Scientist: The target is a bacterial type II toxin-antitoxin system HicA family toxin: MKLPRDLSGTEVARRLARHYGYRVTRTRGSHMTVTLTARGEDHQVTVPRHRDVRIGTLNAIIADVAAFLGLPKQAVCDTLFG

The starting antibody Fv, numbered sequentially along each chain, is: VH: EVQLVESGGGLVQPGGSLRLSCAASEFKLKYFEISWVRQAPGKGLEWVSVIDYEGSIKYADSVKGRFTISRDNSKNTLYLQMNSLRAEDTGVYYCARSVVDYINYWGQGTLVTVSS VL: DIQMTQSPSSLSASVGDRVTITCQASQDIKRGLNWYQQKPGKAPKLLIFDATNLQTGVPSRFSASGSGTDFTFTISSLQPEDIATYYCHQGKSLPSTFGQGTRLEIK

Here is the predicted structure of the unmutated complex.
């Protein structure tokens, strides 16, 4: 799974909003919380606001989102970055 | 941006056939639940059919046995083959992308008219 | 199948008015209720999902509440561009079903 190296946290949040409906619900310092409510449950993901989100952090975000949505990680990765 | 573009609508006689297409851009259809939803003139929205990312397919009772949903992942295109068309099938047909249990993107629709 | 019943079927109001539309599900759908706006000649557009969540880019004058079987959609201050038909929808159970729609006009 190949991840982009130059993506800002703001752009990650924007793509999560566009494709899955995550919305920014809190911004604090260098991080924001994006939330999707589905199945009567709130799923929150912390996204760094940094201009270049580290690959390890990006991979963790993808895994977390995929687990909540019940999708393979590759499906989420390809949707957000493919 | 995410787009769904329907085509293939037109005028057809009762008993005839049409094939609708829905071309997707900025995402891969195979990773989403995609539906056909129709709207008769002056009427409300009616769900017609769905294919999910695992390939599971469902139809509304009113079209079962006459309509076939399919997709071609290499063309990123969804299809609706409509056979044995009836006057009550007249309407605008929308392609719709779902997340979980809500539709977050709709196409512009294509008009199907079934008339003698 | 889950039946969705909207009220009223049509509604006329003035700019600045508070507008309320209701939707009743025939079975408990918890928070699985969505609201769409359809302007004349256009495709539907998602406004609200999971009963209360405003879609990105939708003006804050739109809101909704409810759970279970009874749901409410509100426009706090009606604007001219809000002329549309509004639909509630459940996608929790197939067949996915819509309310009959509420046609909103400006006086």
């Amino acid at each position: 799974m190949k991840l982009p190296r130059d993506l800002s946290g703001t752009e990650v949040a924007r793509r999560l909003a566009r494709h899955y409906g995550y919305r920014v619900t809190r911004t604090r310092g260098s991080h924001m919380t994006v939330t999707l409510t589905a199945r009567g449950e709130d799923h929150q993901v912390t996204v760094p606001r940094h201009r270049d989100v580290r690959i390890g952090t990006l991979n963790a975000i993808i895994a977390d989102v995929a687990a909540f949505l019940g999708l393979p990680k590759q499906a989420v990765c390809d949707t957000l970055f493919g | 941006e995410v787009q769904l573009v329907e085509s293939g609508g037109g005028l057809v006689q009762p008993g005839g056939s049409l094939r609708l297409s829905c071309a997707a851009s900025e995402f891969k259809l195979k990773y989403f639940e995609i539906s056909w939803v129709r709207q008769a003139p002056g009427k409300g929205l009616e769900w017609v059919s769905v294919i999910d990312y695992e390939g599971s397919i469902k139809y509304a009772d009113s079209v079962k046995g006459r309509f076939t949903i399919s997709r071609d992942n290499s063309k990123n295109t969804l299809y609706l083959q409509m056979n044995s068309l009836r006057a009550e099938d007249t309407g605008v047909y929308y392609c719709a992308r779902s997340v979980v249990d809500y539709i977050n993107y709709w196409g512009q629709g294509t008009l199907v008219t079934v008339s003698s | 199948d889950i039946q969705m019943t909207q009220s009223p079927s049509s509604l006329s109001a003035s700019v600045g008015d508070r507008v309320t539309i209701t939707c009743q599900a025939s079975q408990d759908i918890k928070r699985g209720l969505n609201w769409y706006q359809q302007k004349p000649g256009k495709a539907p557009k998602l406004l609200i999902f999971d009963a209360t969540n405003l879609q990105t880019g939708v003006p804050s004058r739109f809101s909704a509440s409810g759970s279970g079987t009874d749901f409410t959609f509100t426009i706090s201050s009606l604007q001219p561009e809000d002329i549309a038909t509004y639909y509630c929808h459940q996608g929790k159970s197939l067949p996915s079903t819509f309310g009959q729609g509420t046609r909103l006009e400006i006086k």

Colleague: Every structure and effect on binding here is a computed prediction, not a measurement.

Scientist: Light Asn53, in CDR-L2, hydrogen-bonds to target Arg23 and rests against Thr37. What does light Asn53Thr do?

Colleague: The design ranks about the same, so the parent sequence stays. Threonine lies against Arg23 without the hydrogen bond, which suggests that bond contributes little.

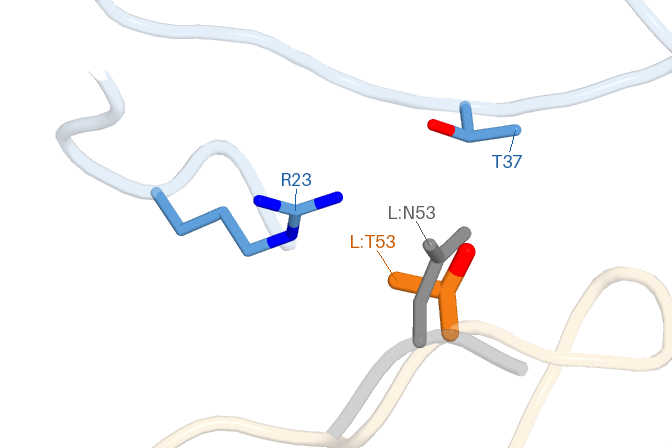
Light Asn53Thr near target Arg23 and Thr37, with the old side chain gray, the new one orange and target residues blue. Throughout, dashed lines are the polar contacts of just the one model drawn; a bond that most other predictions lack is treated as absent in the text.

Scientist: In CDR-H3, heavy Tyr102 hydrogen-bonds to the backbone of target Tyr20. What about heavy Tyr102Trp?

Colleague: Predicted affinity is higher, and this becomes the parent sequence. Tryptophan gives up that bond and settles against target Leu36 and Ala38. Covering these nonpolar side chains with a broad ring is probably worth more than the hydroxyl's bond.

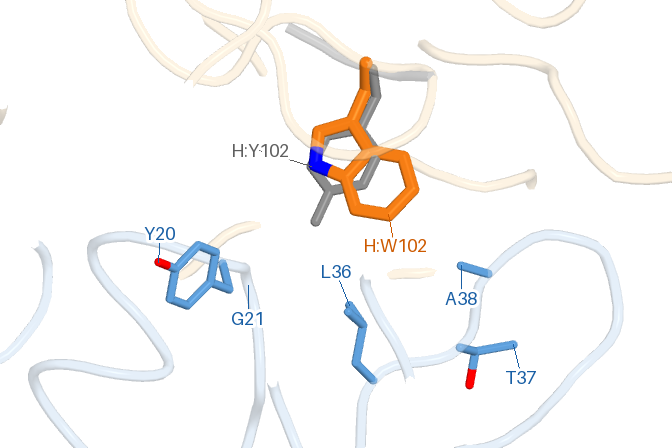
Heavy Tyr102Trp with target Tyr20, Gly21, Leu36, Thr37 and Ala38.

Scientist: Heavy Glu33, in CDR-H1, has no stable contact with the target. How does heavy Glu33Pro fare?

Colleague: It ranks better and is carried forward. Proline makes no stable contact either, so the contacts don't explain the gain. It might stiffen the loop, or removing the charge might help.

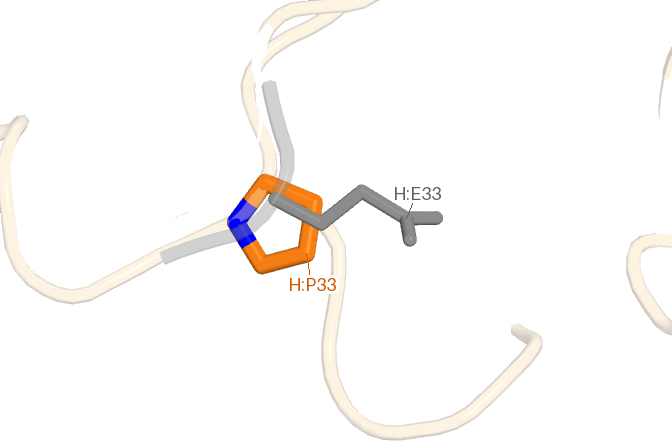
Heavy Glu33Pro, with no target residue close enough to draw.

Scientist: In the same loop, heavy Phe27 only grazes target His19. What happens with heavy Phe27Asn?

Colleague: That design is predicted to bind worse, so phenylalanine stays. Asparagine also grazes His19, but heavy Tyr53 loses a hydrogen bond to the backbone of target Gly70. The ring may support the surrounding loops more than it grips the target.

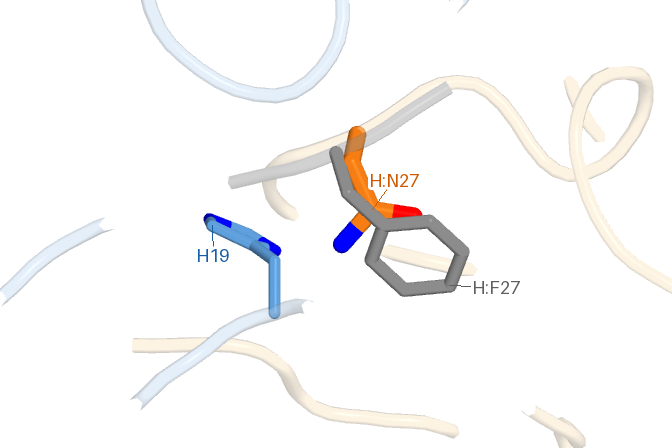
Heavy Phe27Asn beside target His19.

Scientist: Heavy Lys28, in CDR-H1, forms a salt bridge with target Asp78, and heavy Val99, in CDR-H3, sits against target Tyr20. Suppose we combine heavy Lys28Thr and Val99Ser.

Colleague: The pair ranks far lower, and neither is kept. Threonine has no lasting target contact, while serine still meets Tyr20 and bonds to its backbone. Elsewhere, heavy Val2 leaves target Arg18, and heavy Tyr53 and Asn104 lose their bonds to the backbones of target Gly70 and His19. Losing either the charge pair or valine's nonpolar surface could be costly, and this design can't separate them.

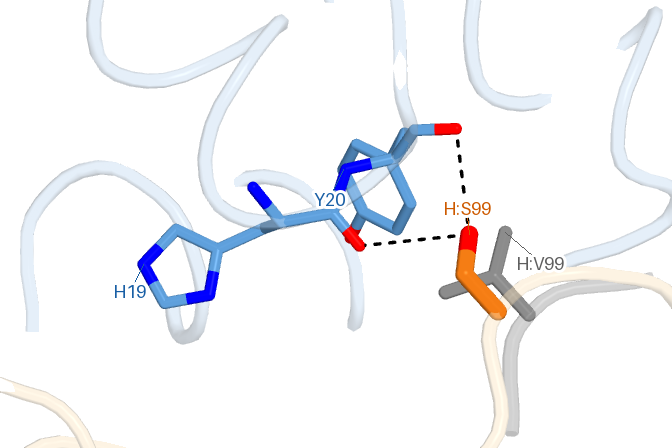
Heavy Val99Ser with target His19 and Tyr20.

Scientist: Heavy Tyr53, in CDR-H2, has that bond to target Gly70 and leans on Leu71 and Pro72. What comes of heavy Tyr53Ile?

Colleague: It ranks higher, giving a new parent sequence. Isoleucine only brushes target Leu71, so the contacts offer no clear reason. Perhaps a smaller side chain here lets the rest of the interface seat more comfortably.

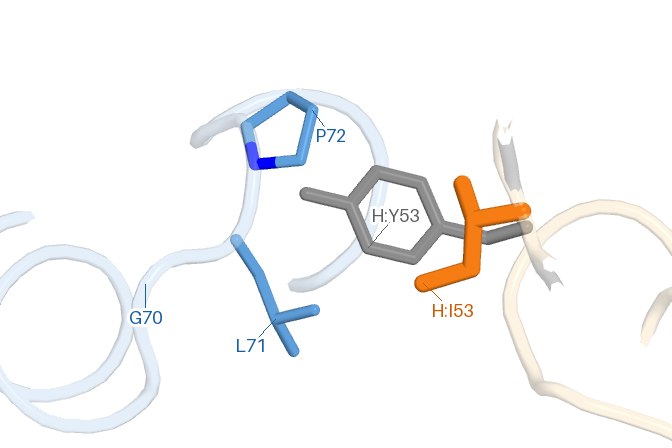
Heavy Tyr53Ile with target Gly70, Leu71 and Pro72.

Scientist: Back at heavy Phe27, with its faint touch on target His19, how about heavy Phe27Leu?

Colleague: Predicted affinity is far lower, and the mutation is dropped. Leucine has no steady hold on the target, and heavy Arg97 loses a hydrogen bond to His19, although heavy Lys28 gains a salt bridge to target Asp78. Since both polar and aliphatic replacements do worse, the aromatic ring's shape may help position its neighbors.

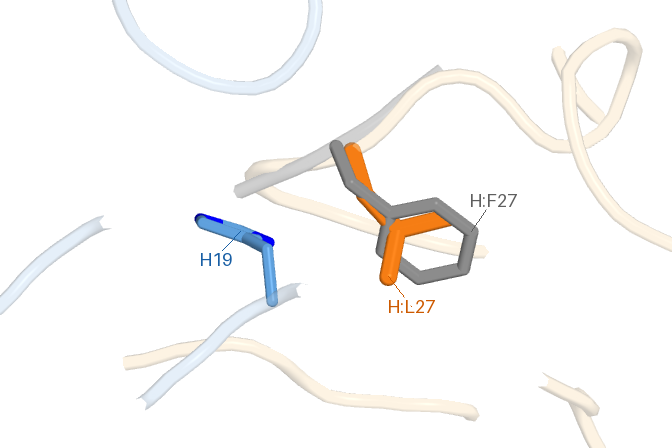
Heavy Phe27Leu beside target His19.

Scientist: Light Asn53 now bonds to the backbone of target Thr37, while neighboring light Leu54 has no consistent target contact. What do light Asn53His and Leu54Trp do together?

Colleague: The design is predicted to bind better, and both enter the parent sequence. Histidine bonds to the backbones of target Gly21 and Thr37 and to Thr37's side chain, and nestles against Leu36 and Thr37. Tryptophan lies against target Arg23, a favorable partner for an aromatic face. Light Arg31, Phe49 and Asp50 also gain contacts with target Gly40, Gly21 and Thr37, respectively. Fuller coverage of this strand region probably helps, but neither mutation can be credited alone.

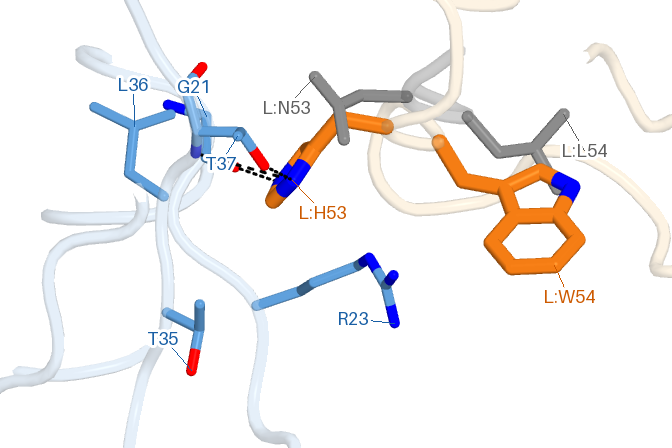
Light Asn53His and Leu54Trp with target Gly21, Arg23, Thr35, Leu36 and Thr37.

Scientist: Heavy Asn104, in CDR-H3, hydrogen-bonds to the backbone of target His19. What is the effect of heavy Asn104Glu?

Colleague: It ranks far worse, so asparagine remains. The model can't place this complex with confidence, leaving no reliable contacts to read. Glutamate is longer, charged and unable to donate a side-chain hydrogen bond, which may suit the backbone at this helix end poorly.

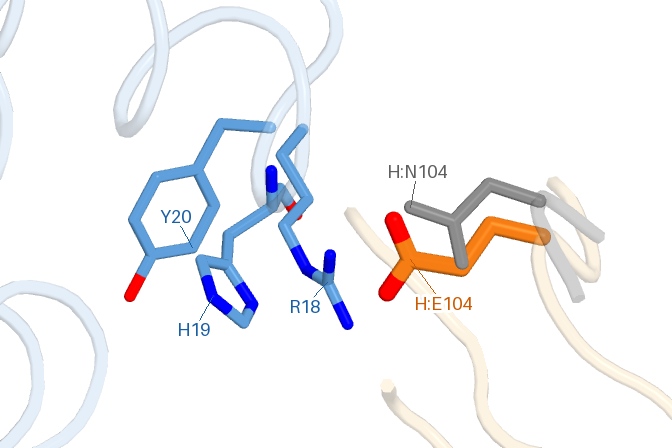
Heavy Asn104Glu with target Arg18, His19 and Tyr20.

Scientist: Heavy Ile53 just skims target Leu71. What if we restore the starting residue with heavy Ile53Tyr?

Colleague: The reversion ranks lower, and isoleucine is retained. Tyrosine rests on target Pro72, heavy Lys28 gains a salt bridge to target Asp78, and heavy Arg97 bonds to the backbone of target Arg18. Those gains don't account for the drop, but isoleucine is now preferred over tyrosine in two backgrounds.

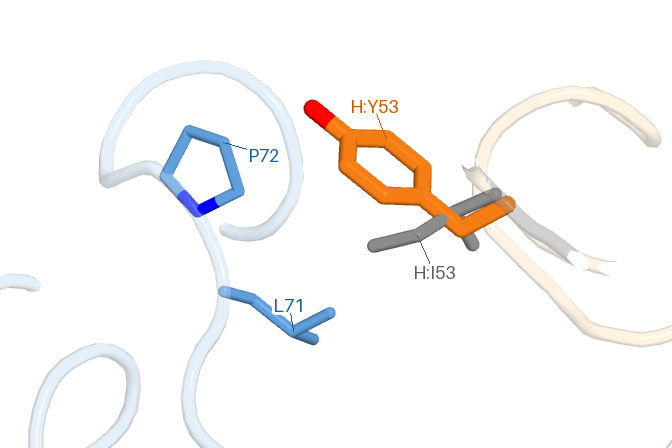
Heavy Ile53Tyr with target Leu71 and Pro72.

Scientist: Heavy Phe32, in CDR-H1, presses against target Tyr20 and Thr79. Where does heavy Phe32Gln land?

Colleague: It is predicted to bind far worse and isn't adopted. Glutamine makes only glancing contact with target His19, Tyr20 and Thr79. Heavy Tyr105 loses its bond to the backbone of target Arg18, and light His53 loses its hold on target Gly21 and Leu36. A flexible polar chain probably can't replace a flat ring between these helices, and the loosening seems to spread.

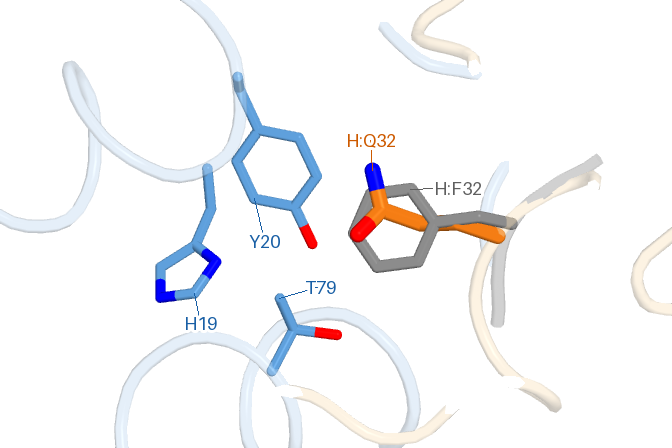
Heavy Phe32Gln with target His19, Tyr20 and Thr79.

Scientist: Light Arg31, in CDR-L1, lies against target Gly40. And light Arg31Lys?

Colleague: Predicted affinity is essentially unchanged, and the parent sequence keeps arginine. Lysine touches Gly40 too, so either long, positive side chain appears to serve beside this target loop.

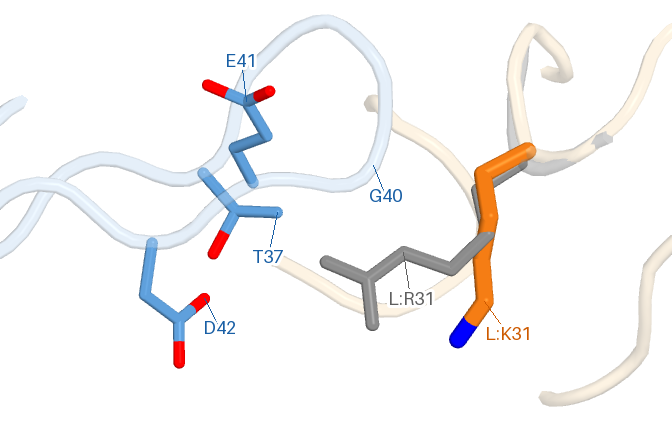
Light Arg31Lys with target Thr37, Gly40, Glu41 and Asp42.

Scientist: Light Asp50, in CDR-L2, contacts target Thr37 and Ala38 and bonds to the backbones of Ala38, Arg39 and Gly40. What follows from light Asp50Ser?

Colleague: The two designs rank about level, so aspartate stays. Serine touches target Thr37 and bonds to its backbone instead. That bond may compensate, or aspartate's network may barely repay the cost of taking a charge out of water.

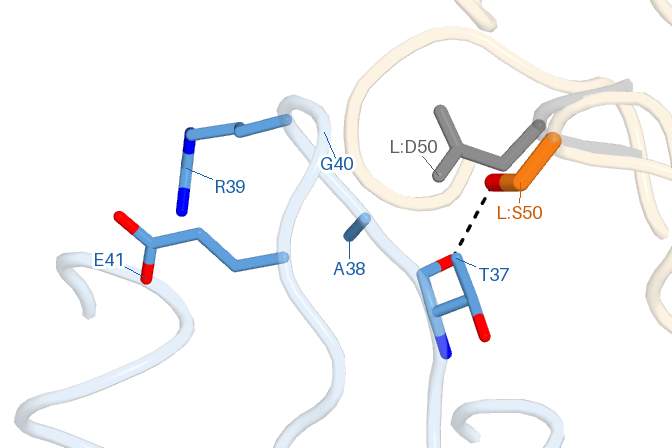
Light Asp50Ser with target Thr37, Ala38, Arg39, Gly40 and Glu41.

Scientist: Heavy Ile53 lightly touches target Leu71, and light Phe49, a framework residue, covers target Gly21 and Leu36. How do heavy Ile53Glu and light Phe49Leu do as a pair?

Colleague: Together they rank worse, and both are set aside. Glutamate still only brushes Leu71, while leucine keeps Leu36 but loses Gly21. Heavy Val100 leaves target Ala38, heavy Tyr105 loses its bond to target Arg18, and light His53 loses one to target Thr37. A charge beside a nonpolar residue could be responsible, as could the missing ring.

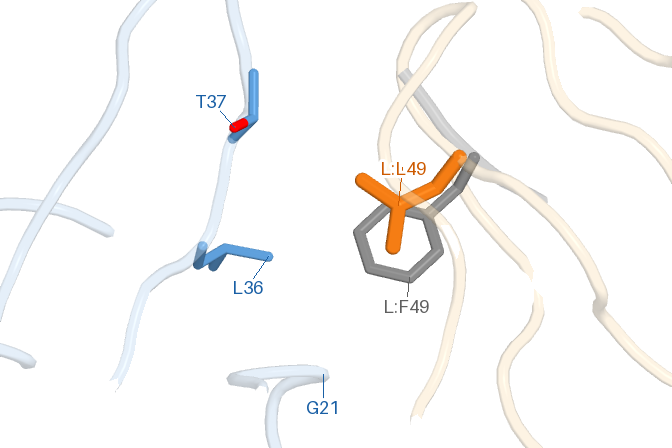
Light Phe49Leu with target Gly21, Leu36 and Thr37.

Scientist: With heavy Val99 against target Tyr20, what does heavy Val99Ser do by itself?

Colleague: Predicted affinity is much lower, so valine is kept. Serine again touches Tyr20 and bonds to its backbone, and heavy Lys28 gains the salt bridge to target Asp78. However, light Arg31 slips off target Gly40, and light Asp50 loses its contact with target Ala38 and its bond to Arg39. Valine's nonpolar bulk seems to matter more than an added hydrogen bond. This mutation could have been enough to cause the earlier drop with heavy Lys28Thr, though the parent sequence differed.

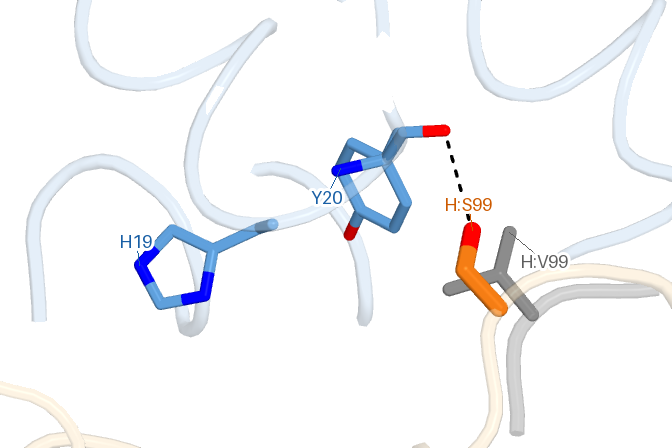
Heavy Val99Ser with target His19 and Tyr20.

Scientist: At that same contact with target Tyr20, what about heavy Val99Tyr?

Colleague: It ranks far lower, and the parent sequence stands. No trustworthy binding arrangement emerges, so any reason is tentative. Taken with serine, it suggests a snug nonpolar space that serine underfills and tyrosine overcrowds.

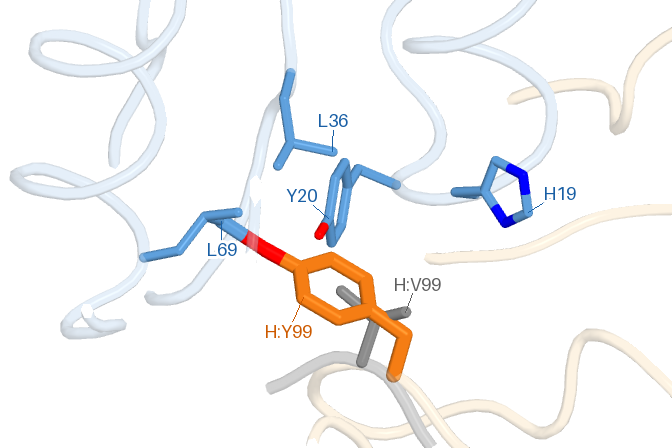
Heavy Val99Tyr with target His19, Tyr20, Leu36 and Leu69.

Scientist: Which design is best overall?

Colleague: The one carrying heavy Glu33Pro, Tyr53Ile and Tyr102Trp with light Asn53His and Leu54Trp. It ranks far better than the start, and its interface is predicted with confidence.

Its sequence is: VH: EVQLVESGGGLVQPGGSLRLSCAASEFKLKYFPISWVRQAPGKGLEWVSVIDIEGSIKYADSVKGRFTISRDNSKNTLYLQMNSLRAEDTGVYYCARSVVDWINYWGQGTLVTVSS VL: DIQMTQSPSSLSASVGDRVTITCQASQDIKRGLNWYQQKPGKAPKLLIFDATHWQTGVPSRFSASGSGTDFTFTISSLQPEDIATYYCHQGKSLPSTFGQGTRLEIK

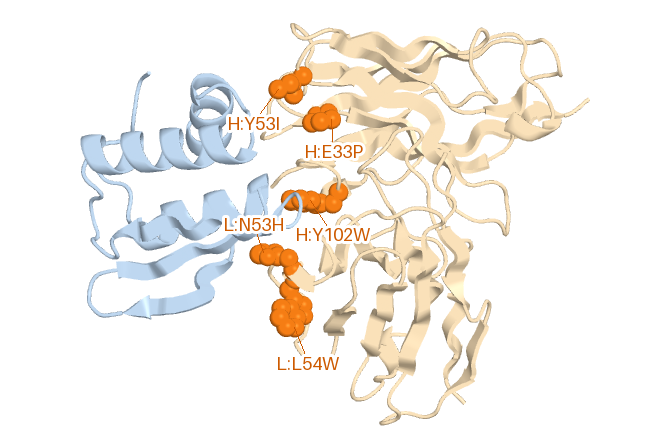
The whole final complex, with the target pale blue, the binder pale orange and side chains that differ from the start as orange spheres.

Scientist: So what does this target want from a binder?

Colleague: The predictions favor close nonpolar packing on target Tyr20, from an aromatic ring at heavy 32 and a compact valine at heavy 99, plus tryptophan at heavy 102 over target Leu36 and Ala38. Polar contacts hold target Arg18 and His19 through heavy Arg97, Tyr105 and the short, neutral Asn104. Heavy Tyr31 meets target Ala75 and Asp78, though it goes untested.

On the light chain, they favor His53 and Trp54 together along target Gly21, Arg23, Leu36 and Thr37, with Phe49 alongside. Light 31 tolerates lysine, and light 50 serine. Heavy Phe27, Pro33 and Ile53 are preferred despite little or no direct contact.

The changes to avoid, by these predictions, are replacing the ring at heavy 27 or 32, putting serine or tyrosine at heavy 99, glutamate at heavy 104 or tyrosine at heavy 53, and pairing heavy Glu53 with light Leu49. Against this target, a good fit appears to count for more than extra hydrogen bonds.